Design review of a minibinder against a Klebsiella pneumoniae glycosyltransferase

The starting design is a 72-residue helical minibinder that lays its first two helices across loops and helices of a Klebsiella pneumoniae glycosyltransferase. The structures and binding effects described here, however plausible, are computed rather than measured.

Target sequence: MEPSELQHKIKKILAVGRLTYQKNFHRLINLWSKIDSTGWELCIVGEGDDYESLINLCQRLELNNIKIKKPDKNIQLLYKESSVLVMTSRYEGLPMVLIESKNFGLPVIAFDCKTGPAEIISNDGYLVDYSNDCEFLIKLEKLMFNHELRKELSLNAIKNSKELLL

Starting binder: MSSAERILKLAKRMLKKGKKELGDDYKEYLKLMADDIKDYADKYGLKDEFLEFAEEMGKDEFAKEIKKYLRQ

Backbone model:
């Protein structure tokens, strides 16, 4: 992705993965309920056994700016247009979405779960202590409401995508 | 260097650190990683590329598990 393409990003938060215990999108939705998300959309892309439970949670929390979408061939468009990628996983093997995010200048925020996020996230995102919801909320809000910070992190992500892929 | 080769090198580096830190959980971590690589390979049609570089990595546990998952 070229740096000039960053101007096409909109107020969208992206999360990508199977709707399973591992990815813990329940934690993400609960965190989202504690943020002033006016004007923003949370887009969760995936399938899995947690789908109905996640839909029910959105309804109970009265959240109307969350979309849960099936995986599709146009996922690259979502990476291009999104402003932040979030990950709330309990554990990871090789979290490829964090690597893919760099290619699209997409700043990330993730809990420091075992393992992988710590090996991939650098000056292109925030790595948050796994037990610290409060820090996650503060840093996510900072990413959402500080456009210059997002732009800086996005440029770092693009640079790092070239270096990480060696 | 291709994307597949870079991804496998990153995975191997992460496994070296994990082997030291994970103890008994290492084998499950390797399986999770192999599954993630397979999913990525399927998503982008890169199965043959990943198999080629996994073969070049030899016969160790990492290479064996990656190839096993890619061939499913």
């Amino acid at each position: 992705m070229e740096p000039s393409e960053l101007q096409h990003k909109i107020k969208k938060i992206l999360a990508v993965g199977r709707l399973t215990y591992q990815k813990n999108f329940h934690r993400l939705i609960n965190l989202w309920s504690k943020i002033d998300s006016t004007g923003w959309e949370l887009c969760i892309v995936g399938e899995g056994d947690d789908y109905e439970s996640l839909i029910n949670l959105c309804q109970r929390l009265e959240l109307n700016n969350i979309k849960i979408k099936k995986p599709d061939k146009n996922i690259q468009l979502l990476y291009k247009e999104s402003s932040v990628l979030v990950m709330t996983s309990r554990y990871e093997g090789l979290p490829m979405v964090l690597i893919e995010s760099k290619n699209f200048g997409l700043p990330v925020i993730a809990f420091d779960c075992k393992t992988g996020p710590a090996e991939i996230i650098s000056n292109d995102g925030y790595l948050v202590d796994y037990s610290n919801d409060c820090e996650f909320l503060i840093k996510l809000e900072k990413l959402m409401f500080n456009h210059e910070l997002r732009k800086e992190l996005s440029l770092n992500a693009i640079k790092n995508s070239k270096e990480l892929l060696l | 260097m291709s994307s597949a080769e870079r991804i496998l090198k990153l995975a191997k580096r992460m496994l070296k650190k994990g082997k030291k830190e994970l103890g008994d959980d290492y084998k499950e971590y390797l399986k999770l990683m192999a599954d993630d690589i397979k999913d990525y390979a399927d998503k982008y049609g890169l199965k043959d590329e990943f198999l080629e570089f996994a073969e070049e990595m030899g016969k160790d546990e990492f290479a064996k598990e990656i190839k096993k998952y890619l061939r499913q």

On binder helix 1, Ile7, Leu10 and Met14 cover the target's hydrophobic Met96, Ile99 and Leu94. Helix 2 follows the target loop from Tyr91 to Leu94, where binder Asp36 hydrogen-bonds to the backbone. Salt bridges to target Arg18, Glu100 and Glu119 line the edges. Each mutant is made from and compared with the reference, the best design so far, which is initially this one.

1. The first mutant combines Ile7→Val, Met14→Phe and Asp36→Ser. Ile7 touches target Met96, Met14 meets Leu94 and Glu119, and Asp36 bonds to the Gly93 and Leu94 backbone. When these swaps enter the reference, predicted binding is essentially unchanged. Val7 keeps its contact, Phe14 adds target Gly116 and Ile120, and Ser36 loses the Gly93 bond but removes a negative charge near target Glu92. Gains and losses may cancel, and the swaps are not kept.

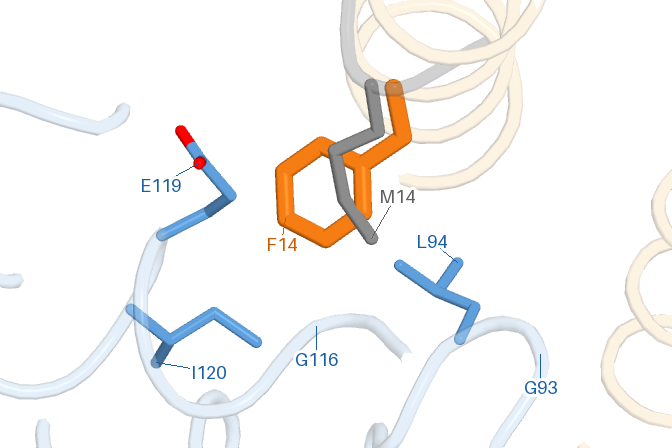
Met14→Phe near target Leu94, Gly116, Glu119 and Ile120, with the old side chain gray, the new one orange and target residues blue. In every panel, a dashed line is a polar contact in that particular model; the discussion ignores those that don't recur across predictions.

2. Arg6→Asn comes with Tyr29→Phe. Arg6 bonds to the backbone of target Leu165 and touches Leu166, while Tyr29 rests on Gly93 and bonds to Thr115. With both swaps in place, modelled binding stays level. Asn6 lies against target Leu164 and Leu165, and Phe29 keeps the ring's packing. Both hydrogen bonds disappear, suggesting that neither is essential.

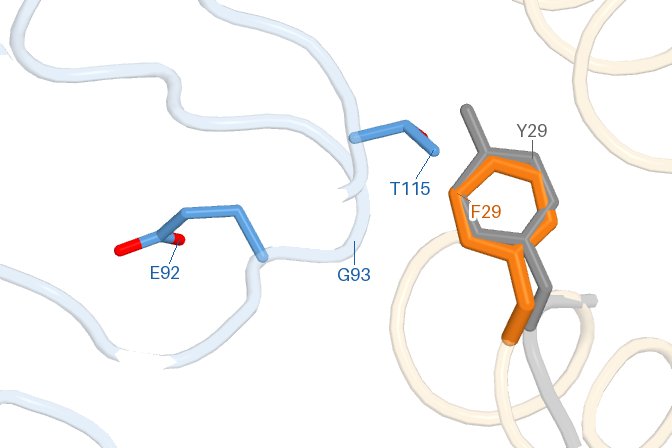
Tyr29→Phe beside target Glu92, Gly93 and Thr115.

3. Ile37→Phe enlarges a helix 2 residue that sits against target Leu94. The computed effect is a decrease in binding. Phe37 still touches Leu94 and also reaches target Met96, so lost contact is not the explanation. The rigid ring may fit this space less comfortably than isoleucine does.

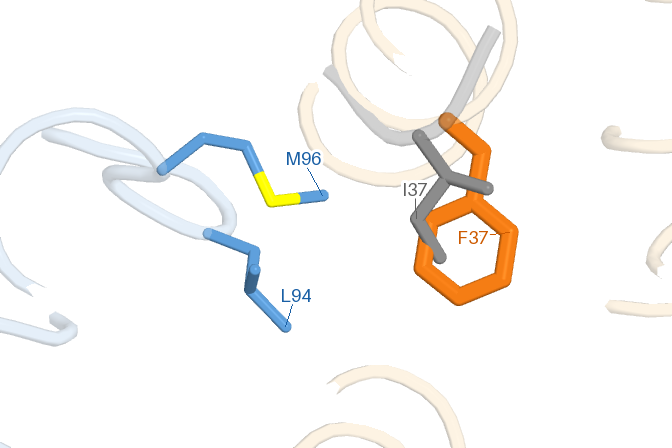
Ile37→Phe with target Leu94 and Met96.

4. Leu22→Gln alters a residue that only grazes target Lys114 and Thr115, and Tyr29→Gly removes the ring lying on Gly93 and Thr115. If you make both swaps, expected binding stays put. Gln22 brushes Lys114, Gly29 has no lasting contact, and binder Lys17 lets go of target Glu119. A new salt bridge from binder Asp24 to target Lys114 may compensate, or the ring may simply contribute little.

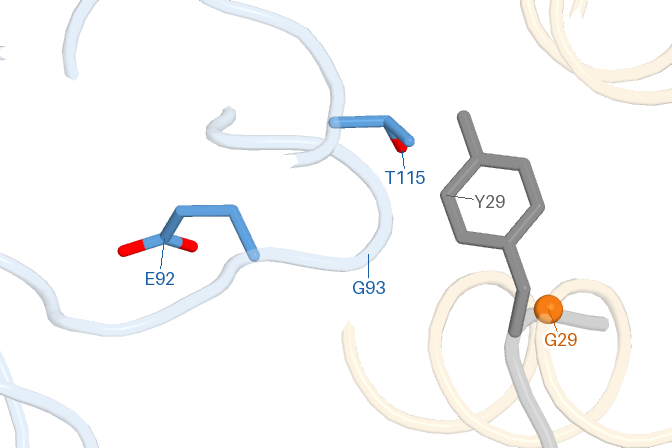
Tyr29→Gly near target Glu92, Gly93 and Thr115.

5. This mutant carries Arg6→Lys, Ile37→Phe and Lys43→Glu. Arg6 contacts target Leu165 and Leu166, Ile37 touches Leu94, and Lys43 pairs with Glu100. Built into the reference, the set is predicted to loosen binding. Lys6 shifts to target Leu164 and the Ser161 backbone, Phe37 again reaches Met96, and Glu43 loses the salt bridge. Phe37 is unfavorable alone and could account for the decline, though the charge reversal may contribute.

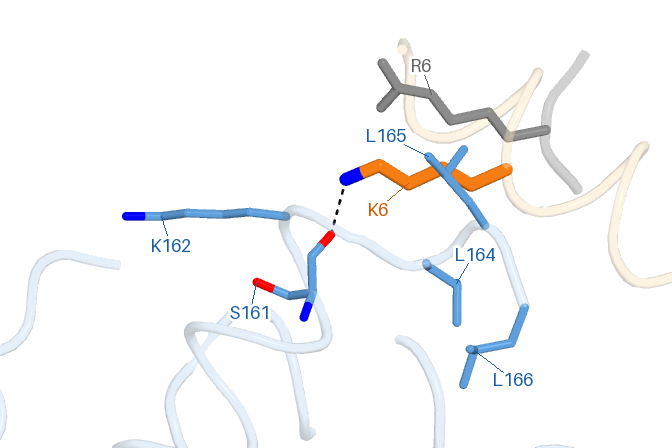
Arg6→Lys with target Ser161, Leu164, Leu165 and Leu166.

6. Glu28→Asp shortens a helix 2 side chain that has no sustained contact with the target. For this mutant, modelled binding persists about unchanged. Asp28 also stays clear of the target and keeps the same charge, which probably explains the indifference.

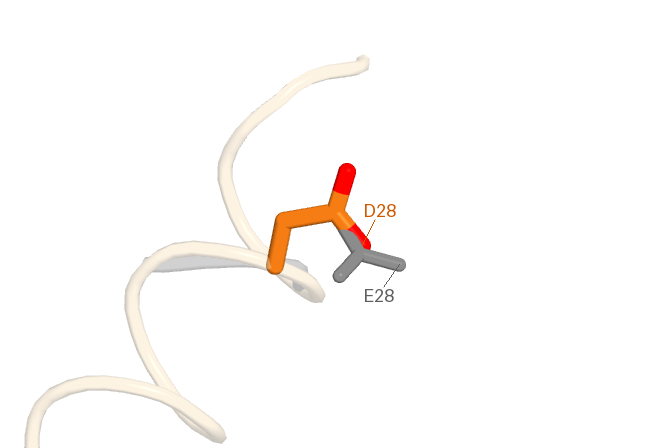
Glu28→Asp, with no target residue near enough to draw.

7. Ser3→Tyr puts a large aromatic residue near the beginning of helix 1, where serine has no regular target partner. When it is introduced, predicted binding improves, and this mutant becomes the reference. Tyr3 hydrogen-bonds to target Asn103 and leans on Leu165, although binder Tyr29 loses its bond to Thr115. The longer side chain appears to extend the interface across a gap that serine cannot span.

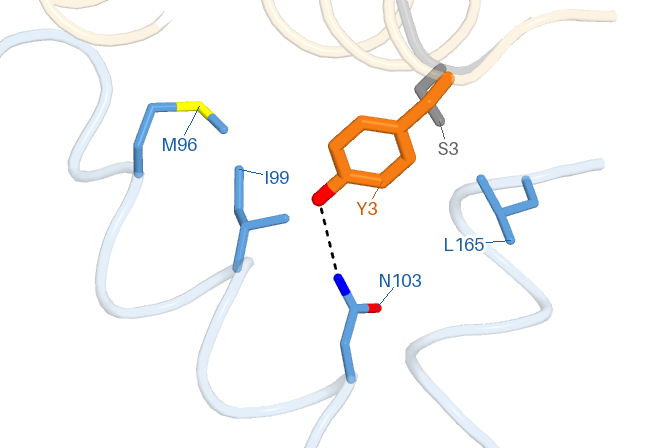
Ser3→Tyr among target Met96, Ile99, Asn103 and Leu165.

8. Asp39→Glu lengthens an acid that forms a salt bridge with target Arg18. With the swap in place, computed binding holds level, so the reference keeps Asp39. Glu39 makes the same bridge, presumably because the flexible arginine accommodates either length.

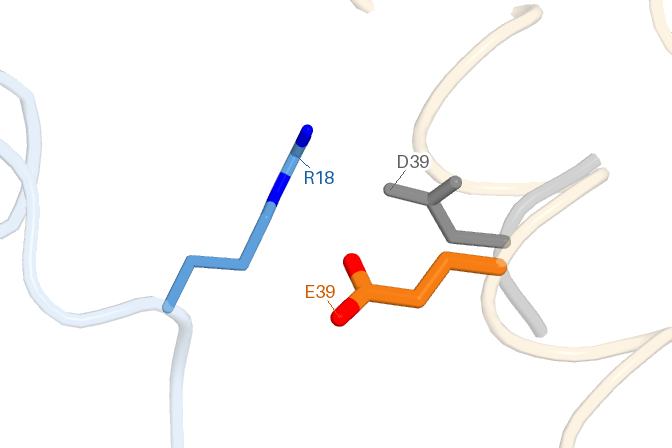
Asp39→Glu beside target Arg18.

9. Ala4→Ile and Leu15→Ala change two helix 1 residues, neither in steady contact with the target. The predicted effect is an increase in binding, and both swaps are carried forward. Neither new residue engages the target, so the contacts do not explain the gain. A change in how the binder's own helices pack is possible, but neither swap can be credited alone.

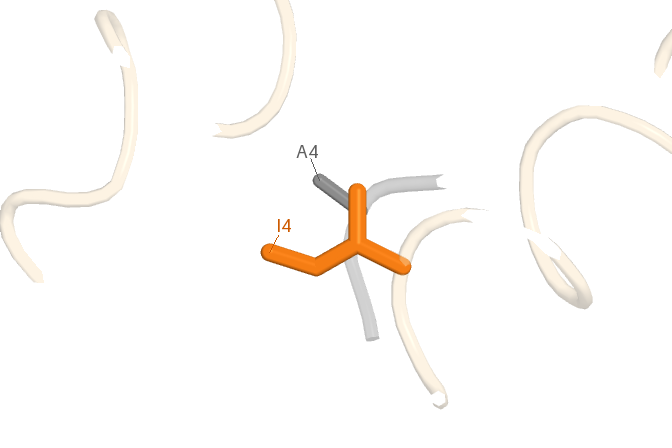
Ala4→Ile, with no target residue within drawing range.

10. Ala11→Gly, Tyr29→Asn and Asp39→Glu come together. Ala11 skims target Leu94, Tyr29 rests on Gly93 and Thr115, and Asp39 pairs with Arg18. If you make all three, modelled binding goes up, and they join the reference. Asn29 hydrogen-bonds to Thr115, while Gly11 and Glu39 only brush Leu94 and Arg18, respectively. Binder Leu22 now settles on target Thr115, and binder Met33 on Leu94. Smaller residues at 11 and 29 may let the binder seat more closely, though the individual effects are not separated.

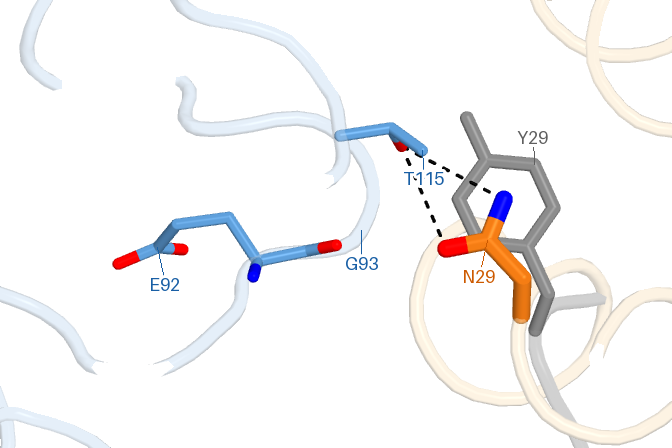
Tyr29→Asn with target Glu92, Gly93 and Thr115.

11. The swaps here are Leu10→Ile, Leu22→Phe and Lys43→Phe. In the current reference, Leu10 nestles among target Leu94, Ile99, Ile120 and Leu166, Leu22 touches Thr115, and Lys43 only just reaches Ile75 and Glu100. Together they loosen predicted binding. Ile10 retains only Ile99, while Phe22 meets target Lys114 and Thr115, and Phe43 meets Asp72 and Ile75. Isoleucine branches closer to the backbone and plausibly fills the hydrophobic pocket less well, although either ring could share the blame.

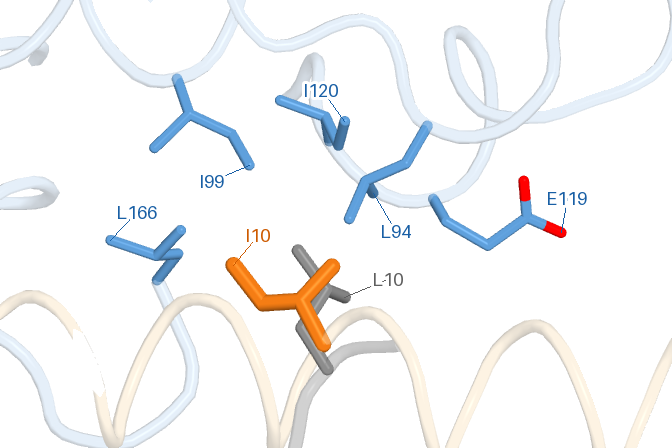
Leu10→Ile among target Leu94, Ile99, Ile120 and Leu166.

12. Ile7→Leu, Lys9→Ile and Leu22→Ala all fall on helix 1. Ile7 touches target Met96, Lys9 has no stable partner, and Leu22 lies on Thr115. For this mutant, binding is expected to deteriorate. Leu7 adds target Ile99 and Leu164, and Ile9 reaches Leu165, but Ala22 loses contact. Uncovering Thr115 may outweigh the additions, or the new hydrophobic contacts may seat the helix less well.

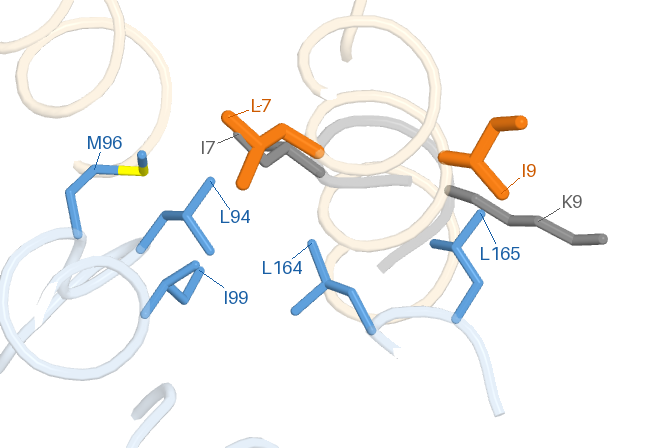
Ile7→Leu and Lys9→Ile near target Met96, Ile99, Leu164 and Leu165.

13. Asp36→Ser is now tested alone. The aspartate bonds to the backbone of target Gly93 and Leu94 while sitting near the similarly charged Glu92. When serine is introduced, computed binding is essentially unchanged, and Asp36 stays. Ser36 keeps the bond and packing with Leu94. Relief from charge repulsion may offset the lost Gly93 bond.

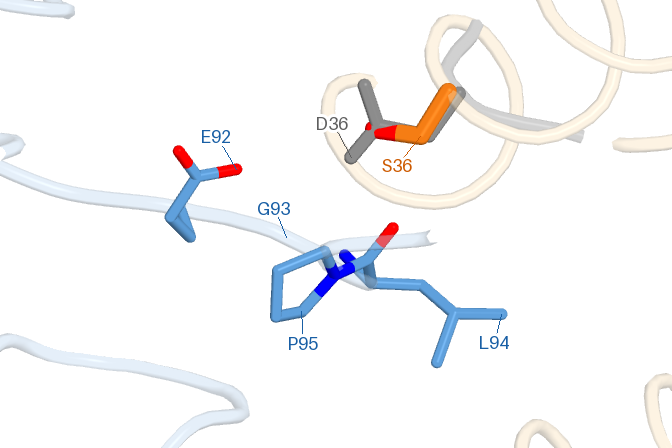
Asp36→Ser against target Glu92, Gly93, Leu94 and Pro95.

14. Lys9→Arg exchanges one basic residue for another at a position with no persistent target contact. With arginine in place, predicted binding stays level. Arg9 finds no partner either, so the target probably sees much the same surface and charge.

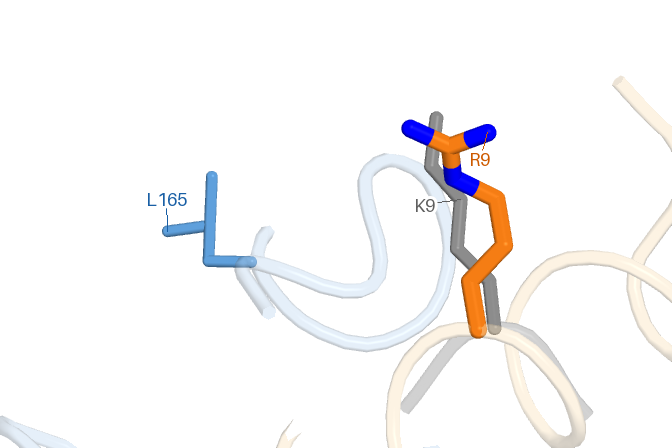
Lys9→Arg near target Leu165.

15. Met14→Phe is combined with Asn29→Tyr and Met57→Glu. Met14 touches target Leu94, Thr115 and Glu119, Asn29 bonds to Thr115, and Met57 lies off the interface on helix 3. The modelled effect is a decrease in binding. Phe14 trades Thr115 for Gly116 and Ile120, Tyr29 bonds to the Gly93 backbone instead of Thr115, and binder Leu22 comes off Thr115. The two rings may undo the closer seating, while Glu57, still away from the target, could disturb the binder's fold.

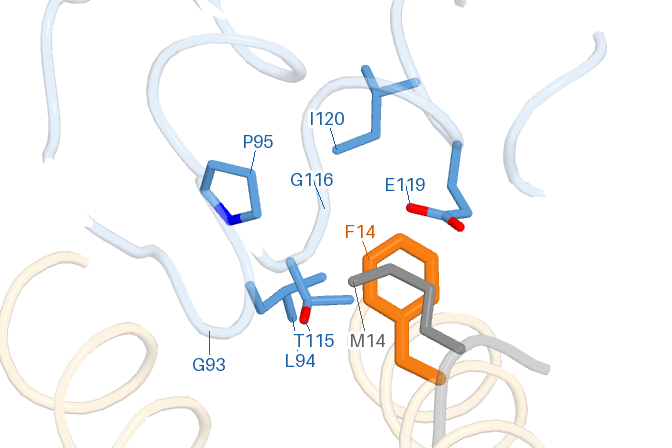
Met14→Phe with target Leu94, Thr115, Gly116, Glu119 and Ile120.

16. Leu32→Asn changes the residue resting on target Tyr91, and Asp36→Met replaces the acid bonded to the Gly93 and Leu94 backbone. If you make both, predicted binding goes down. Asn32 still touches Tyr91, and Met36 lies along target Glu92, Gly93 and Leu94 without hydrogen bonds. Leaving that polar backbone without a partner is a likely cost, though asparagine also offers Tyr91 less hydrophobic surface.

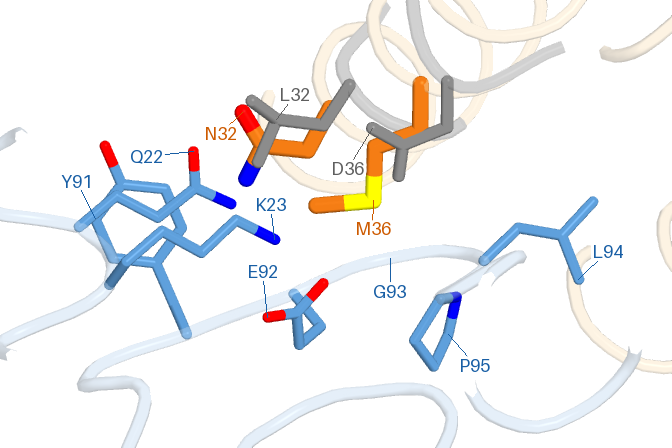
Asp36→Met and Leu32→Asn along target Tyr91, Glu92, Gly93 and Leu94.

17. Tyr3→Glu and Lys9→Glu make helix 1 more acidic. Tyr3 now both bonds to and rests against target Asn103, while Lys9 is unengaged. Built into the reference, the pair preserves expected binding and is not adopted. Glu3 keeps the Asn103 hydrogen bond and Glu9 stays free, suggesting that reaching Asn103 matters more than having a ring.

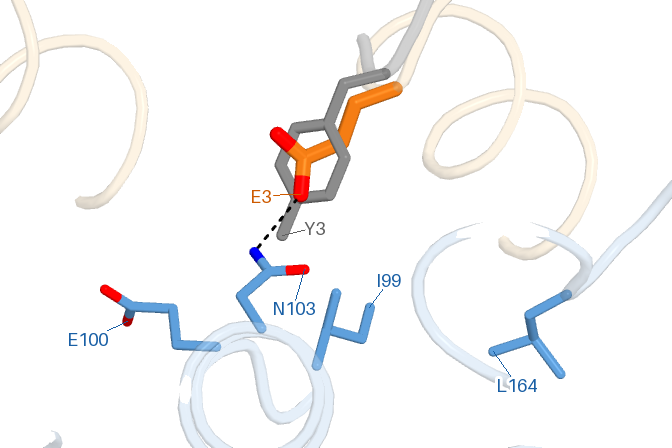
Tyr3→Glu near target Ile99, Glu100, Asn103 and Leu164.

18. Asp36→Trp is paired with Lys43→Arg. Asp36 holds the target's Gly93 and Leu94 backbone, and Lys43 lightly touches Ile75 and Glu100. For this mutant, predicted binding deteriorates sharply. Trp36 contacts target Gln22 and Leu94 but makes no backbone bonds, and binder Asn29 loses its bond to Thr115. Arg43 gains a salt bridge to Glu100, so the likelier culprit is the bulky indole, which may push helix 2 out of position.

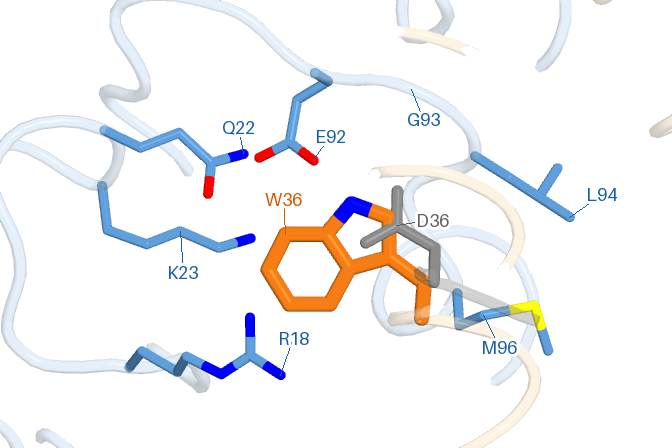
Asp36→Trp among target Gln22, Glu92, Gly93 and Leu94.

19. Glu39→Thr and Tyr44→Ile alter the far end of helix 2. Glu39 grazes target Arg18, and Tyr44 lies against Glu100 and hydrogen-bonds to it. When both are introduced, modelled binding is essentially unchanged, and the reference stands. Neither new residue keeps a steady hold on the target, which suggests that these edge contacts contribute little.

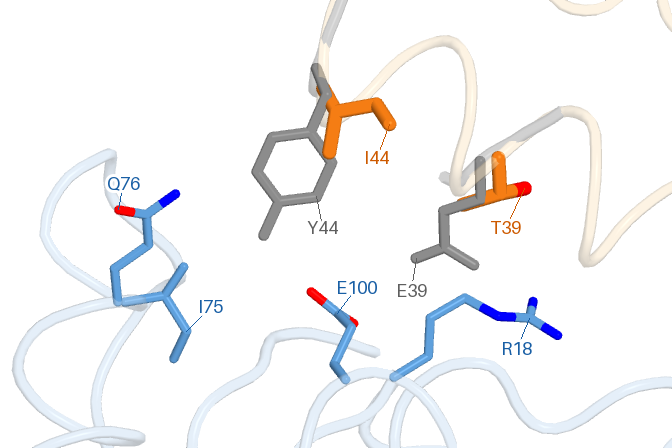
Tyr44→Ile and Glu39→Thr with target Arg18, Ile75, Gln76 and Glu100.

The best design overall is mutant 10, which carries Ser3→Tyr, Ala4→Ile, Ala11→Gly, Leu15→Ala, Tyr29→Asn and Asp39→Glu. Its predicted binding is far better than that of the starting design, and its interface is modelled with confidence.

Final binder: MSYIERILKLGKRMAKKGKKELGDDYKENLKLMADDIKEYADKYGLKDEFLEFAEEMGKDEFAKEIKKYLRQ

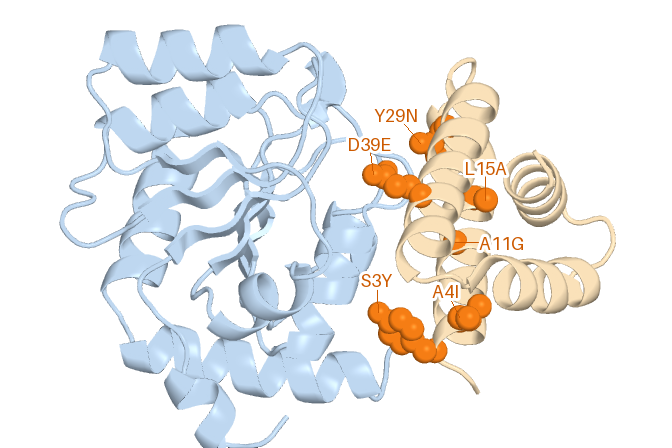
The whole final complex, with the target pale blue, the binder pale orange and side chains that differ from the start as orange spheres.

The predictions favor a binder that covers the target's hydrophobic patch of Leu94, Met96, Ile99 and Ile120 with nonaromatic hydrophobic side chains, here Ile7, Leu10, Met14, Met33 and Ile37. Fit seems to count for more than added contact. Phenylalanine at 37 lowers predicted binding by itself, and isoleucine at 10 deserves caution, although it appears only alongside other swaps.

Around that patch, the predictions favor polar residues of the right reach. Binder position 36 suits a small hydrogen-bonding residue, aspartate or serine, facing the target's Leu94 backbone, and mutants with methionine or tryptophan there fare worse. Position 3 suits a side chain long enough to bond to target Asn103, with tyrosine giving the only gain traced to a single swap. Asn29 and Leu22 against target Thr115 are worth keeping with Gly11, as is the pair Ile4 and Ala15, though the evidence supports them only as groups.

Binder positions 9, 28, 39 and 44 look more permissive, and salt bridges at the rim do not reliably track predicted binding. The main things to avoid are bulk at 36 and 37, loss of the hydrogen bond to the target's Leu94 backbone, and swaps that leave the pocket around binder Leu10 underfilled.